Designing a minibinder for a bacterial MalT-like TPR region domain-containing protein

The target is a bacterial MalT-like TPR region domain-containing protein: MGLLDVALDRLTLGRAYLQQGNFSEASQWLNQAVNDLYKEGSQDDLPRGLLARAALLRDIRNPNRDFARARQDLQEVYDIAEPSGMRLHLTDYHLEMARLLLAEREDSVGSFSGNGMHTIQEHAAQAAKLIEETGYKRRLPELQELQHKISAIAANDTGLNTQC

The starting binder is: SKEPEEMLKDISVSRKIIKELKKKGSREEMKKVLKEEIKKVKNPNLFLLALDDEVENEEFYELIDVVIEVFVEKLKKQ

Here is the predicted structure of the unmutated complex.
Amino acid sequence: MGLLDVALDRLTLGRAYLQQGNFSEASQWLNQAVNDLYKEGSQDDLPRGLLARAALLRDIRNPNRDFARARQDLQEVYDIAEPSGMRLHLTDYHLEMARLLLAEREDSVGSFSGNGMHTIQEHAAQAAKLIEETGYKRRLPELQELQHKISAIAANDTGLNTQC
Amino acid sequence: SKEPEEMLKDISVSRKIIKELKKKGSREEMKKVLKEEIKKVKNPNLFLLALDDEVENEEFYELIDVVIEVFVEKLKKQ
Repeated sequence: MGLLDVALDRLTLGRAYLQQGNFSEASQWLNQAVNDLYKEGSQDDLPRGLLARAALLRDIRNPNRDFARARQDLQEVYDIAEPSGMRLHLTDYHLEMARLLLAEREDSVGSFSGNGMHTIQEHAAQAAKLIEETGYKRRLPELQELQHKISAIAANDTGLNTQC
Repeated sequence: SKEPEEMLKDISVSRKIIKELKKKGSREEMKKVLKEEIKKVKNPNLFLLALDDEVENEEFYELIDVVIEVFVEKLKKQ
């Protein structure tokens, strides 16, 4: 059993705990997985760990959420994936950036910038483009859910702004 | 605790199956192997999570489609 296989197993376990809402266990296992991926040195696999940890850190239910740290992890994903043409990782980057920005909006009631919704929409559009170009259909349900949420927020904001 | 160790064992079994599927040369061969090997999968959710972590480039998205197809067929029979 090589270090990469161990790291990916730990990554999968951490993601399972995150899915369950067990943020303490998710944090321990995802941090270990990311550390293992750094040590292993695979640039092909490291983005998977960073994406998962960013999802943990931006989850509004997580008492130890840290949007700045989530952003740092996502920036590293982009810095690896974009120059190398890793379009599946770029798709997931855009989806997680949109989710991060939505989480920041939800957590920052009363201080949210209207320009933030435009940025969220741009990320969703880039994810949609990449899914179409690559055939990454696994992410279609997640994209559709994201697009529905964005549309619901935009409709509420427009109705609020036009209501007399 | 023993729960993380049990989950890691289930994940490791799932990852081994996924790696075997990656070696097959046809969609039908992948389906045949998966239908037999799915008996070893105690936790389908962990399998699907491991599958996401094993997809590293665009050439493997056919594998994802095959896995979803087989799991949907299994659920319909239950």

Every structure here, and every gain, loss or tie, is a computed estimate rather than a measurement.

What does valine in place of the binder's Glu54 do to the predicted interaction? Nothing notable; it holds. Glu54 sits on helix 3 near the like charge of target Asp5. Valine removes that pairing but only grazes target Leu8, perhaps too little to matter. The starting binder remains the parent sequence, which changes only when a round improves on it.

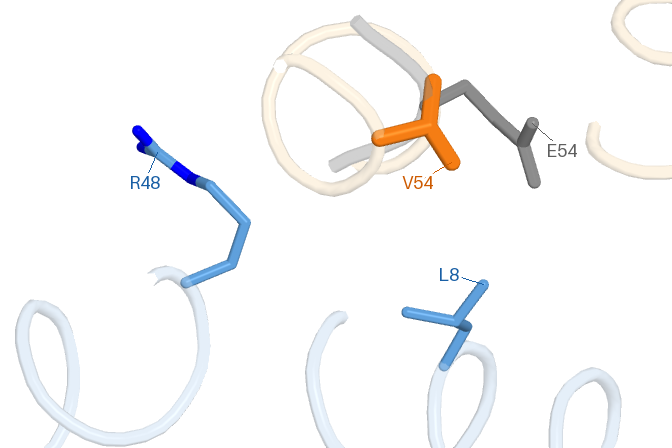
Valine in place of binder Glu54 near target Leu8 and Arg48, with the old side chain gray, the new one orange and target residues blue. Only one of the repeated predictions is pictured each time, with dashes for its possible hydrogen bonds; only those that persist from model to model count as bonds in the text.

With glycine in place of Leu49 and tryptophan in place of Ile68, is the binder predicted to hold more tightly or more loosely? More loosely. Leu49, on helix 3, lies against target Arg15 and Ala16, and glycine has no side chain to cover them. On helix 4, tryptophan only brushes target Arg138, as isoleucine does. Lost packing is a plausible cause, though the mutations are not tested separately.

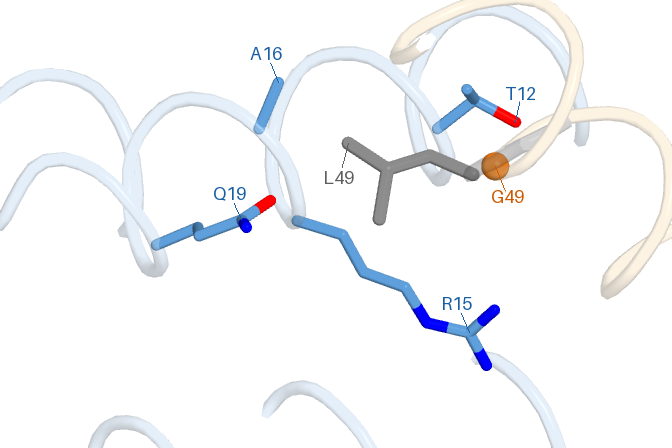
Glycine in place of binder Leu49, with target Thr12, Arg15, Ala16 and Gln19.

Do valine in place of Leu46 and serine in place of Ala50 enhance predicted affinity? No, it is greatly diminished, and no reliable binding arrangement emerges. Both original helix 3 residues only skim the target around Thr12, so their contacts do not explain so large a drop.

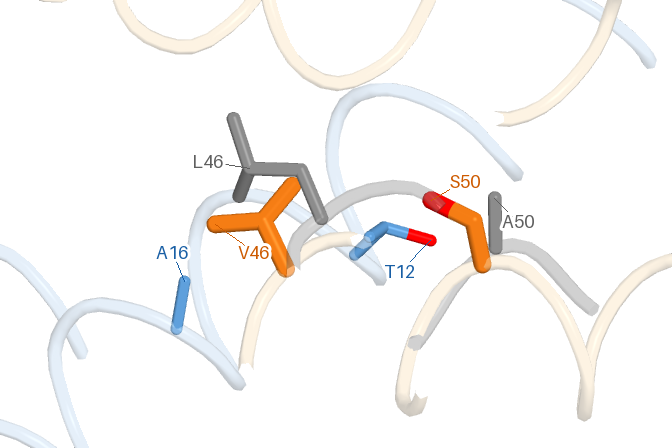
Valine in place of binder Leu46 and serine in place of Ala50, with target Thr12 and Ala16.

What does serine in place of the binder's Asp52 do? It loosens the modelled interaction. From helix 3, Asp52 forms salt bridges with target Arg15, Arg138 and Arg139. Serine offers just a hydrogen bond to target Arg15. Despite new contacts elsewhere, a neutral side chain seems a poor match for this positive cluster.

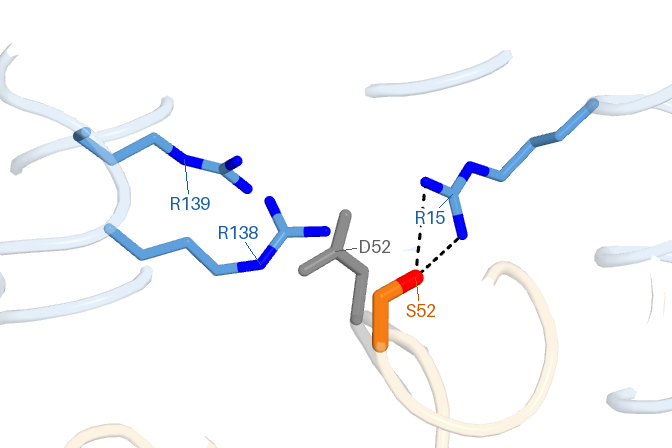
Serine in place of binder Asp52, with target Arg15, Arg138 and Arg139.

Would you expect tighter or looser binding with phenylalanine in place of the binder's Arg15 and leucine in place of its Tyr61? Looser, in the prediction, and the binder sits differently. Its Arg15, on helix 1, pairs with target Asp9 and hydrogen-bonds to target Thr12 and the Leu8 backbone. Phenylalanine can do neither and ends up against target Arg138. Position 61, on helix 4, loses its faint contact with target Thr134 and Gly135. Either mutation could contribute.

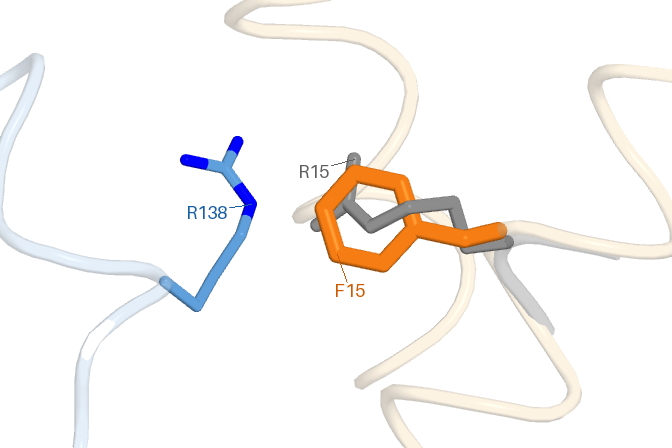
Phenylalanine in place of binder Arg15, in an overlay with target Arg138.

Does phenylalanine in place of the binder's Met7 raise predicted affinity over the parent sequence? No, it lowers it. Both side chains reach from helix 1 to target Leu13 and Tyr17, so the contacts give no clear reason. Flexible methionine may fit this surface better than a rigid ring.

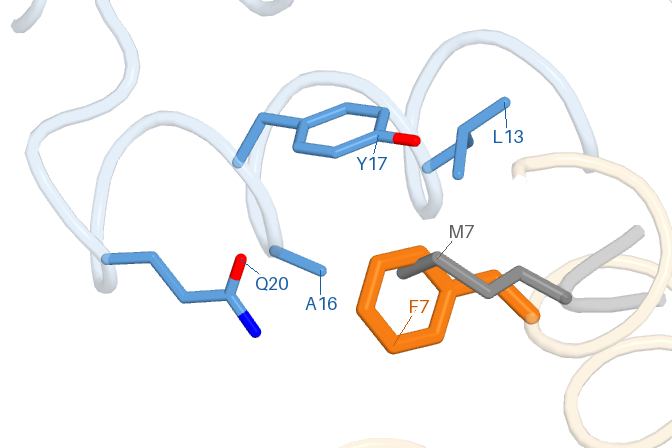
Phenylalanine in place of binder Met7, with target Leu13, Ala16, Tyr17 and Gln20.

What do threonine in place of Pro4 and valine in place of Asp53 do to the interaction? They are predicted to tighten it, and this variant becomes the parent sequence. On helix 1, proline hardly reaches the target, whereas threonine rests on target Leu13 and hydrogen-bonds to Tyr17. On helix 3, valine gives up aspartate's polar links to target Thr12 and Arg15, but packs against target Leu8 as well as Leu11, a natural setting for a nonpolar group. The binder's Arg15 also trades hydrogen bonds and gains a salt bridge to target Asp5. Neither mutation can take the credit alone.

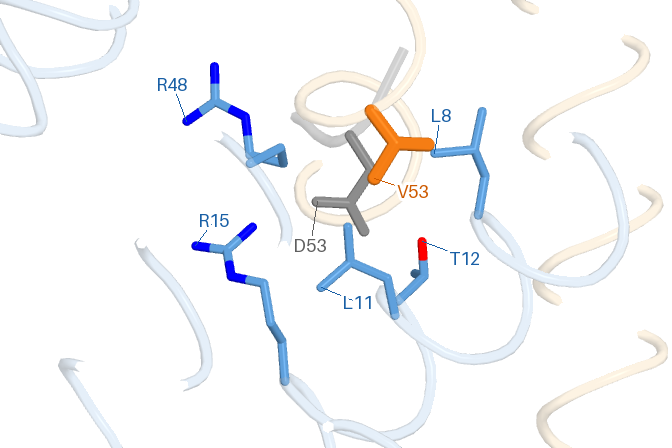
Valine in place of binder Asp53, with target Leu8, Leu11, Thr12, Arg15 and Arg48.

Is binding predicted to be tighter or looser with tyrosine in place of Asp52 and alanine in place of Glu56? Far looser, with no dependable placement on the target. Tyrosine puts a bulky, neutral ring where aspartate meets the target's arginines. That may outweigh any benefit from removing Glu56, a loop residue close to the target's acidic Asp44 and Asp45, but this round cannot separate the effects.

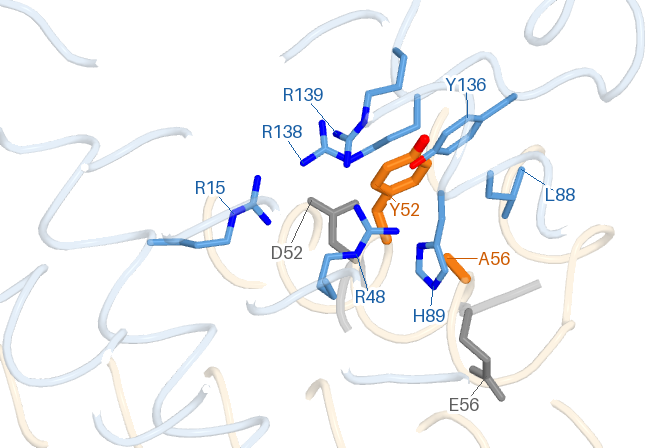
Tyrosine in place of binder Asp52 and alanine in place of Glu56, overlaid near target Arg15, Arg48, His89, Arg138 and Arg139.

Does isoleucine in place of the binder's Glu56 enhance predicted affinity? Yes, and it joins Thr4 and Val53 in the parent sequence. Where glutamate faces like charges, isoleucine nestles against target Asp44, Asp45, Arg48 and His89. The gain probably combines relief from repulsion with broader packing, since even charged residues offer carbon surfaces to lean on.

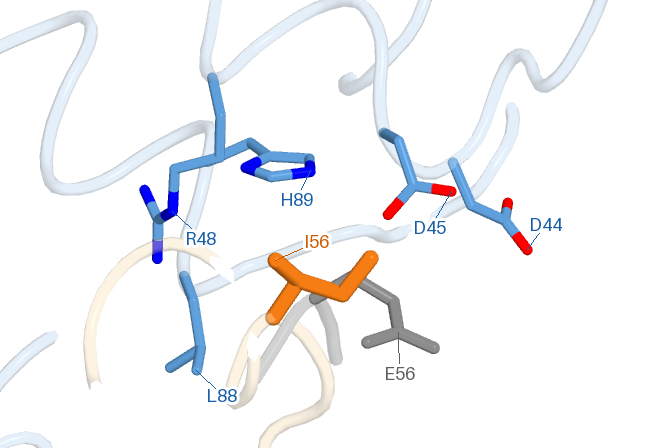
Isoleucine in place of binder Glu56, with target Asp44, Asp45, Arg48, Leu88 and His89.

What does proline in place of the binder's Leu8 do? It greatly loosens the predicted interaction, and the binder docks differently. Leucine lies against target Asp9 and Leu13, while proline makes no lasting contact. Lacking a backbone amide hydrogen, proline may also distort helix 1.

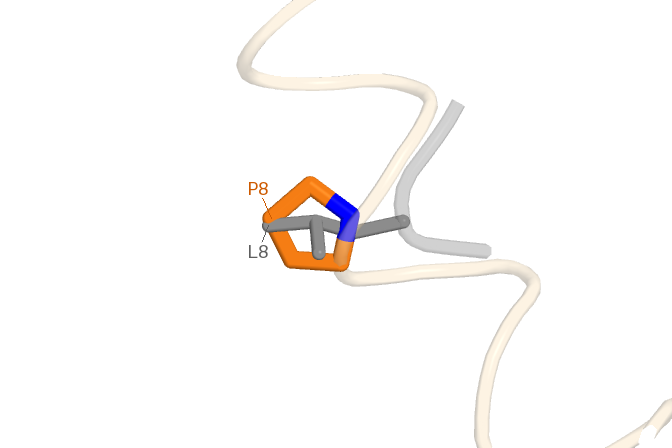
Proline in place of binder Leu8, in an overlay with no target residues drawn.

Would the binder hold more tightly or more loosely with leucine in place of its Arg15 and glutamate in place of its Ala50? Much more loosely, the prediction says, and in another orientation. Arginine's salt bridges to target Asp5 and Asp9 vanish, and leucine finds no stable partner. Position 50 goes from grazing target Thr12 to pairing with target Arg138. A new salt bridge does not guarantee a better interface.

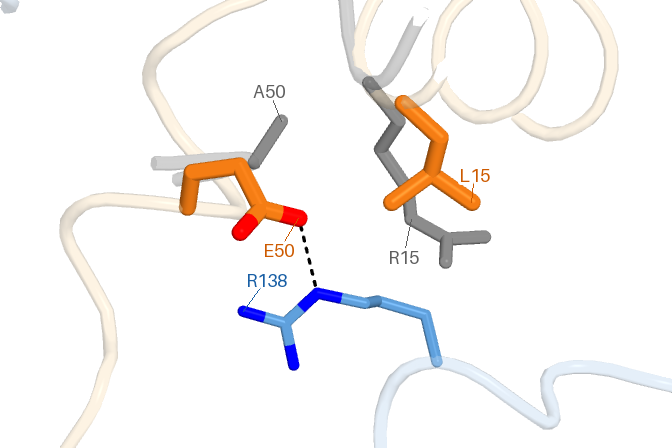
Leucine in place of binder Arg15 and glutamate in place of Ala50, in an overlay with target Arg138.

Does arginine in place of the binder's Glu58 improve predicted affinity? No, it diminishes it. This loop glutamate pairs with target Arg87 and lies against Leu88 and Thr134. Arginine keeps no consistent contact, plausibly because the reversed charge is repelled by target Arg87.

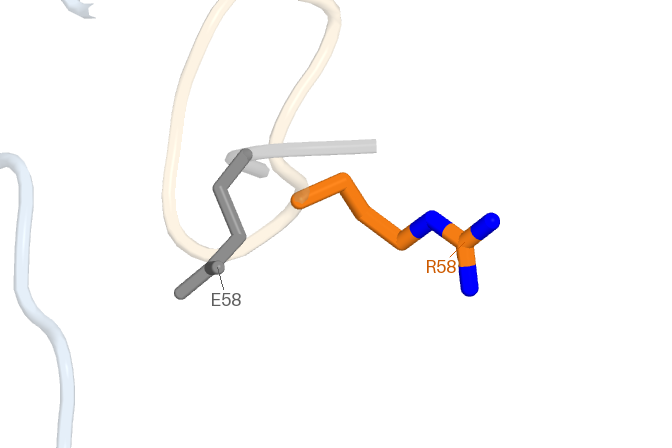
Arginine in place of binder Glu58, in an overlay with no target residues drawn.

What do phenylalanine in place of the binder's Arg15 and glutamate in place of its Asp52 do? They sharply loosen the modelled interaction, and the binder shifts. Glutamate keeps the salt bridges to the target's arginines. Phenylalanine touches target Leu8 and Asp9 but cannot pair with their acidic surroundings. That recurring loss points to position 15, although the longer acid at 52 may share the blame.

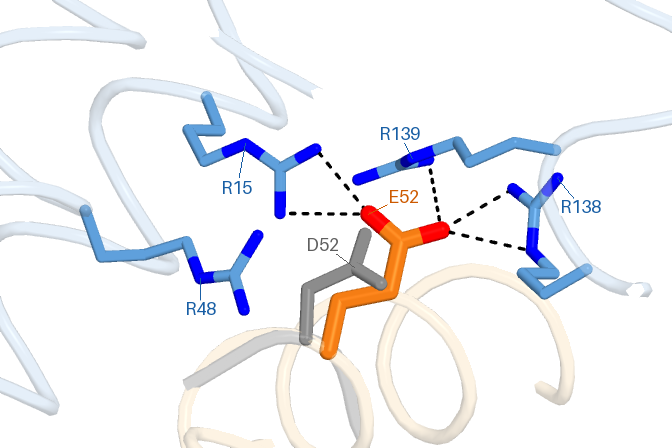
Glutamate in place of binder Asp52, with target Arg15, Arg48, Arg138 and Arg139.

Is the variant with isoleucine in place of Asp52 predicted to bind more tightly or more loosely than the parent sequence? Far more loosely, with no convincing bound arrangement. Isoleucine offers the target's arginine cluster neither a charge nor a side-chain hydrogen bond, which may be why it fares worse than serine does in the earlier round.

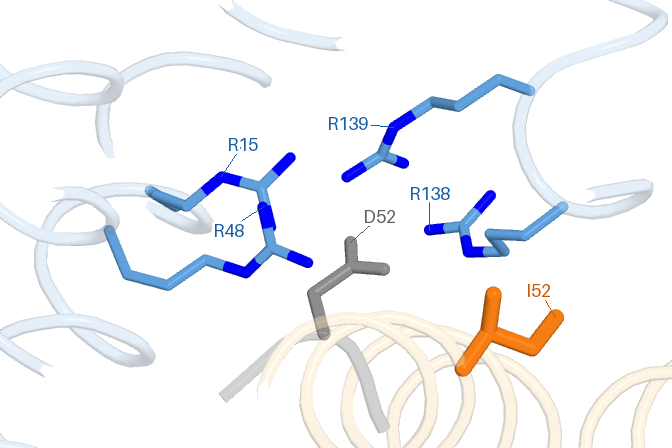
Isoleucine in place of binder Asp52, overlaid with target Arg15, Arg48, Arg138 and Arg139.

Does methionine in place of the binder's Leu48 enhance predicted affinity? No, it is comparable, and the mutation is not kept. From helix 3, leucine just reaches target Arg138. Methionine packs against it more fully, apparently to little effect.

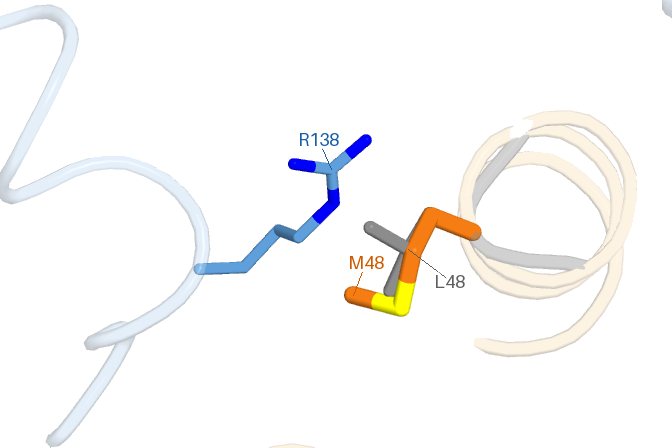
Methionine in place of binder Leu48, with target Arg138.

What do alanine in place of Ser1 and tyrosine in place of Leu48 do to the predicted interaction? Nothing notable, so the parent sequence stays. The binder's first residue loses a glancing contact with target Tyr17. Tyrosine leans on target Arg138 as methionine does, suggesting that position 48 is tolerant.

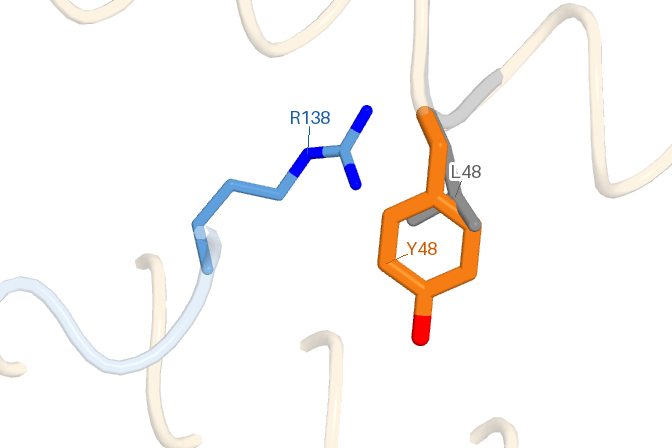
Tyrosine in place of binder Leu48, with target Arg138.

Would you expect tighter or looser binding with glutamate in place of the binder's Asp65? Neither; it is predicted to bind about as well and is not adopted. Both acids reach from helix 4 to pair with target Lys137, and glutamate's extra packing there seems to add little.

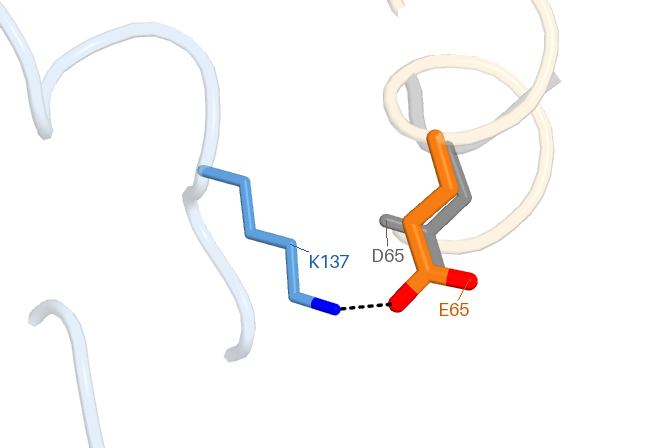
Glutamate in place of binder Asp65, with target Lys137.

The best design overall carries Thr4, Val53 and Ile56. It is predicted to bind far better than the starting binder, with a confidently modelled interface. Its sequence is: SKETEEMLKDISVSRKIIKELKKKGSREEMKKVLKEEIKKVKNPNLFLLALDVEVINEEFYELIDVVIEVFVEKLKKQ

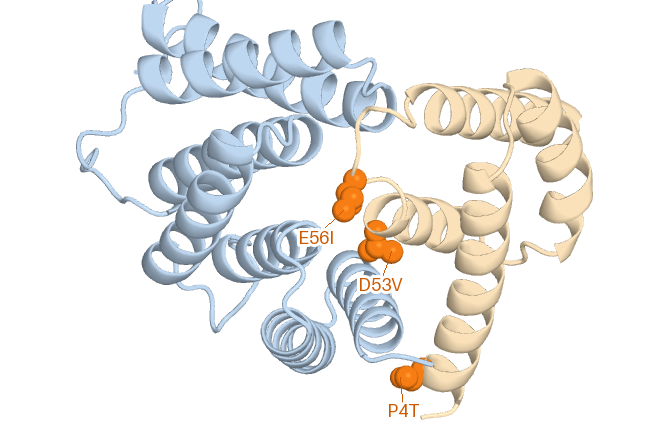
The whole final complex, with the target pale blue, the binder pale orange and side chains that differ from the start as orange spheres.

Against this target, the predictions favor matched charges. The clearest case is aspartate at binder position 52, facing target Arg15, Arg138 and Arg139. They also favor glutamate at 58 beside target Arg87, and arginine at 15 facing target Asp5 and Asp9, though that arginine is only ever replaced alongside another mutation. Either acid serves at 65, opposite target Lys137.

Around these charges, the predictions favor close packing: methionine at 7 and leucine at 8 on target Leu13, probably leucine at 49 over target Arg15 and Ala16, and isoleucine at 56 against target Asp44, Asp45, Arg48 and His89. Threonine at 4, hydrogen-bonding to target Tyr17, and valine at 53, on target Leu8 and Leu11, are favored as a pair. Positions 48 and 54 accept the substitutions tried. The predictions argue against a neutral residue at 52, a nonpolar one at 15, a positive charge at 58, an acid at 56, phenylalanine at 7, proline at 8, and valine at 46 combined with serine at 50.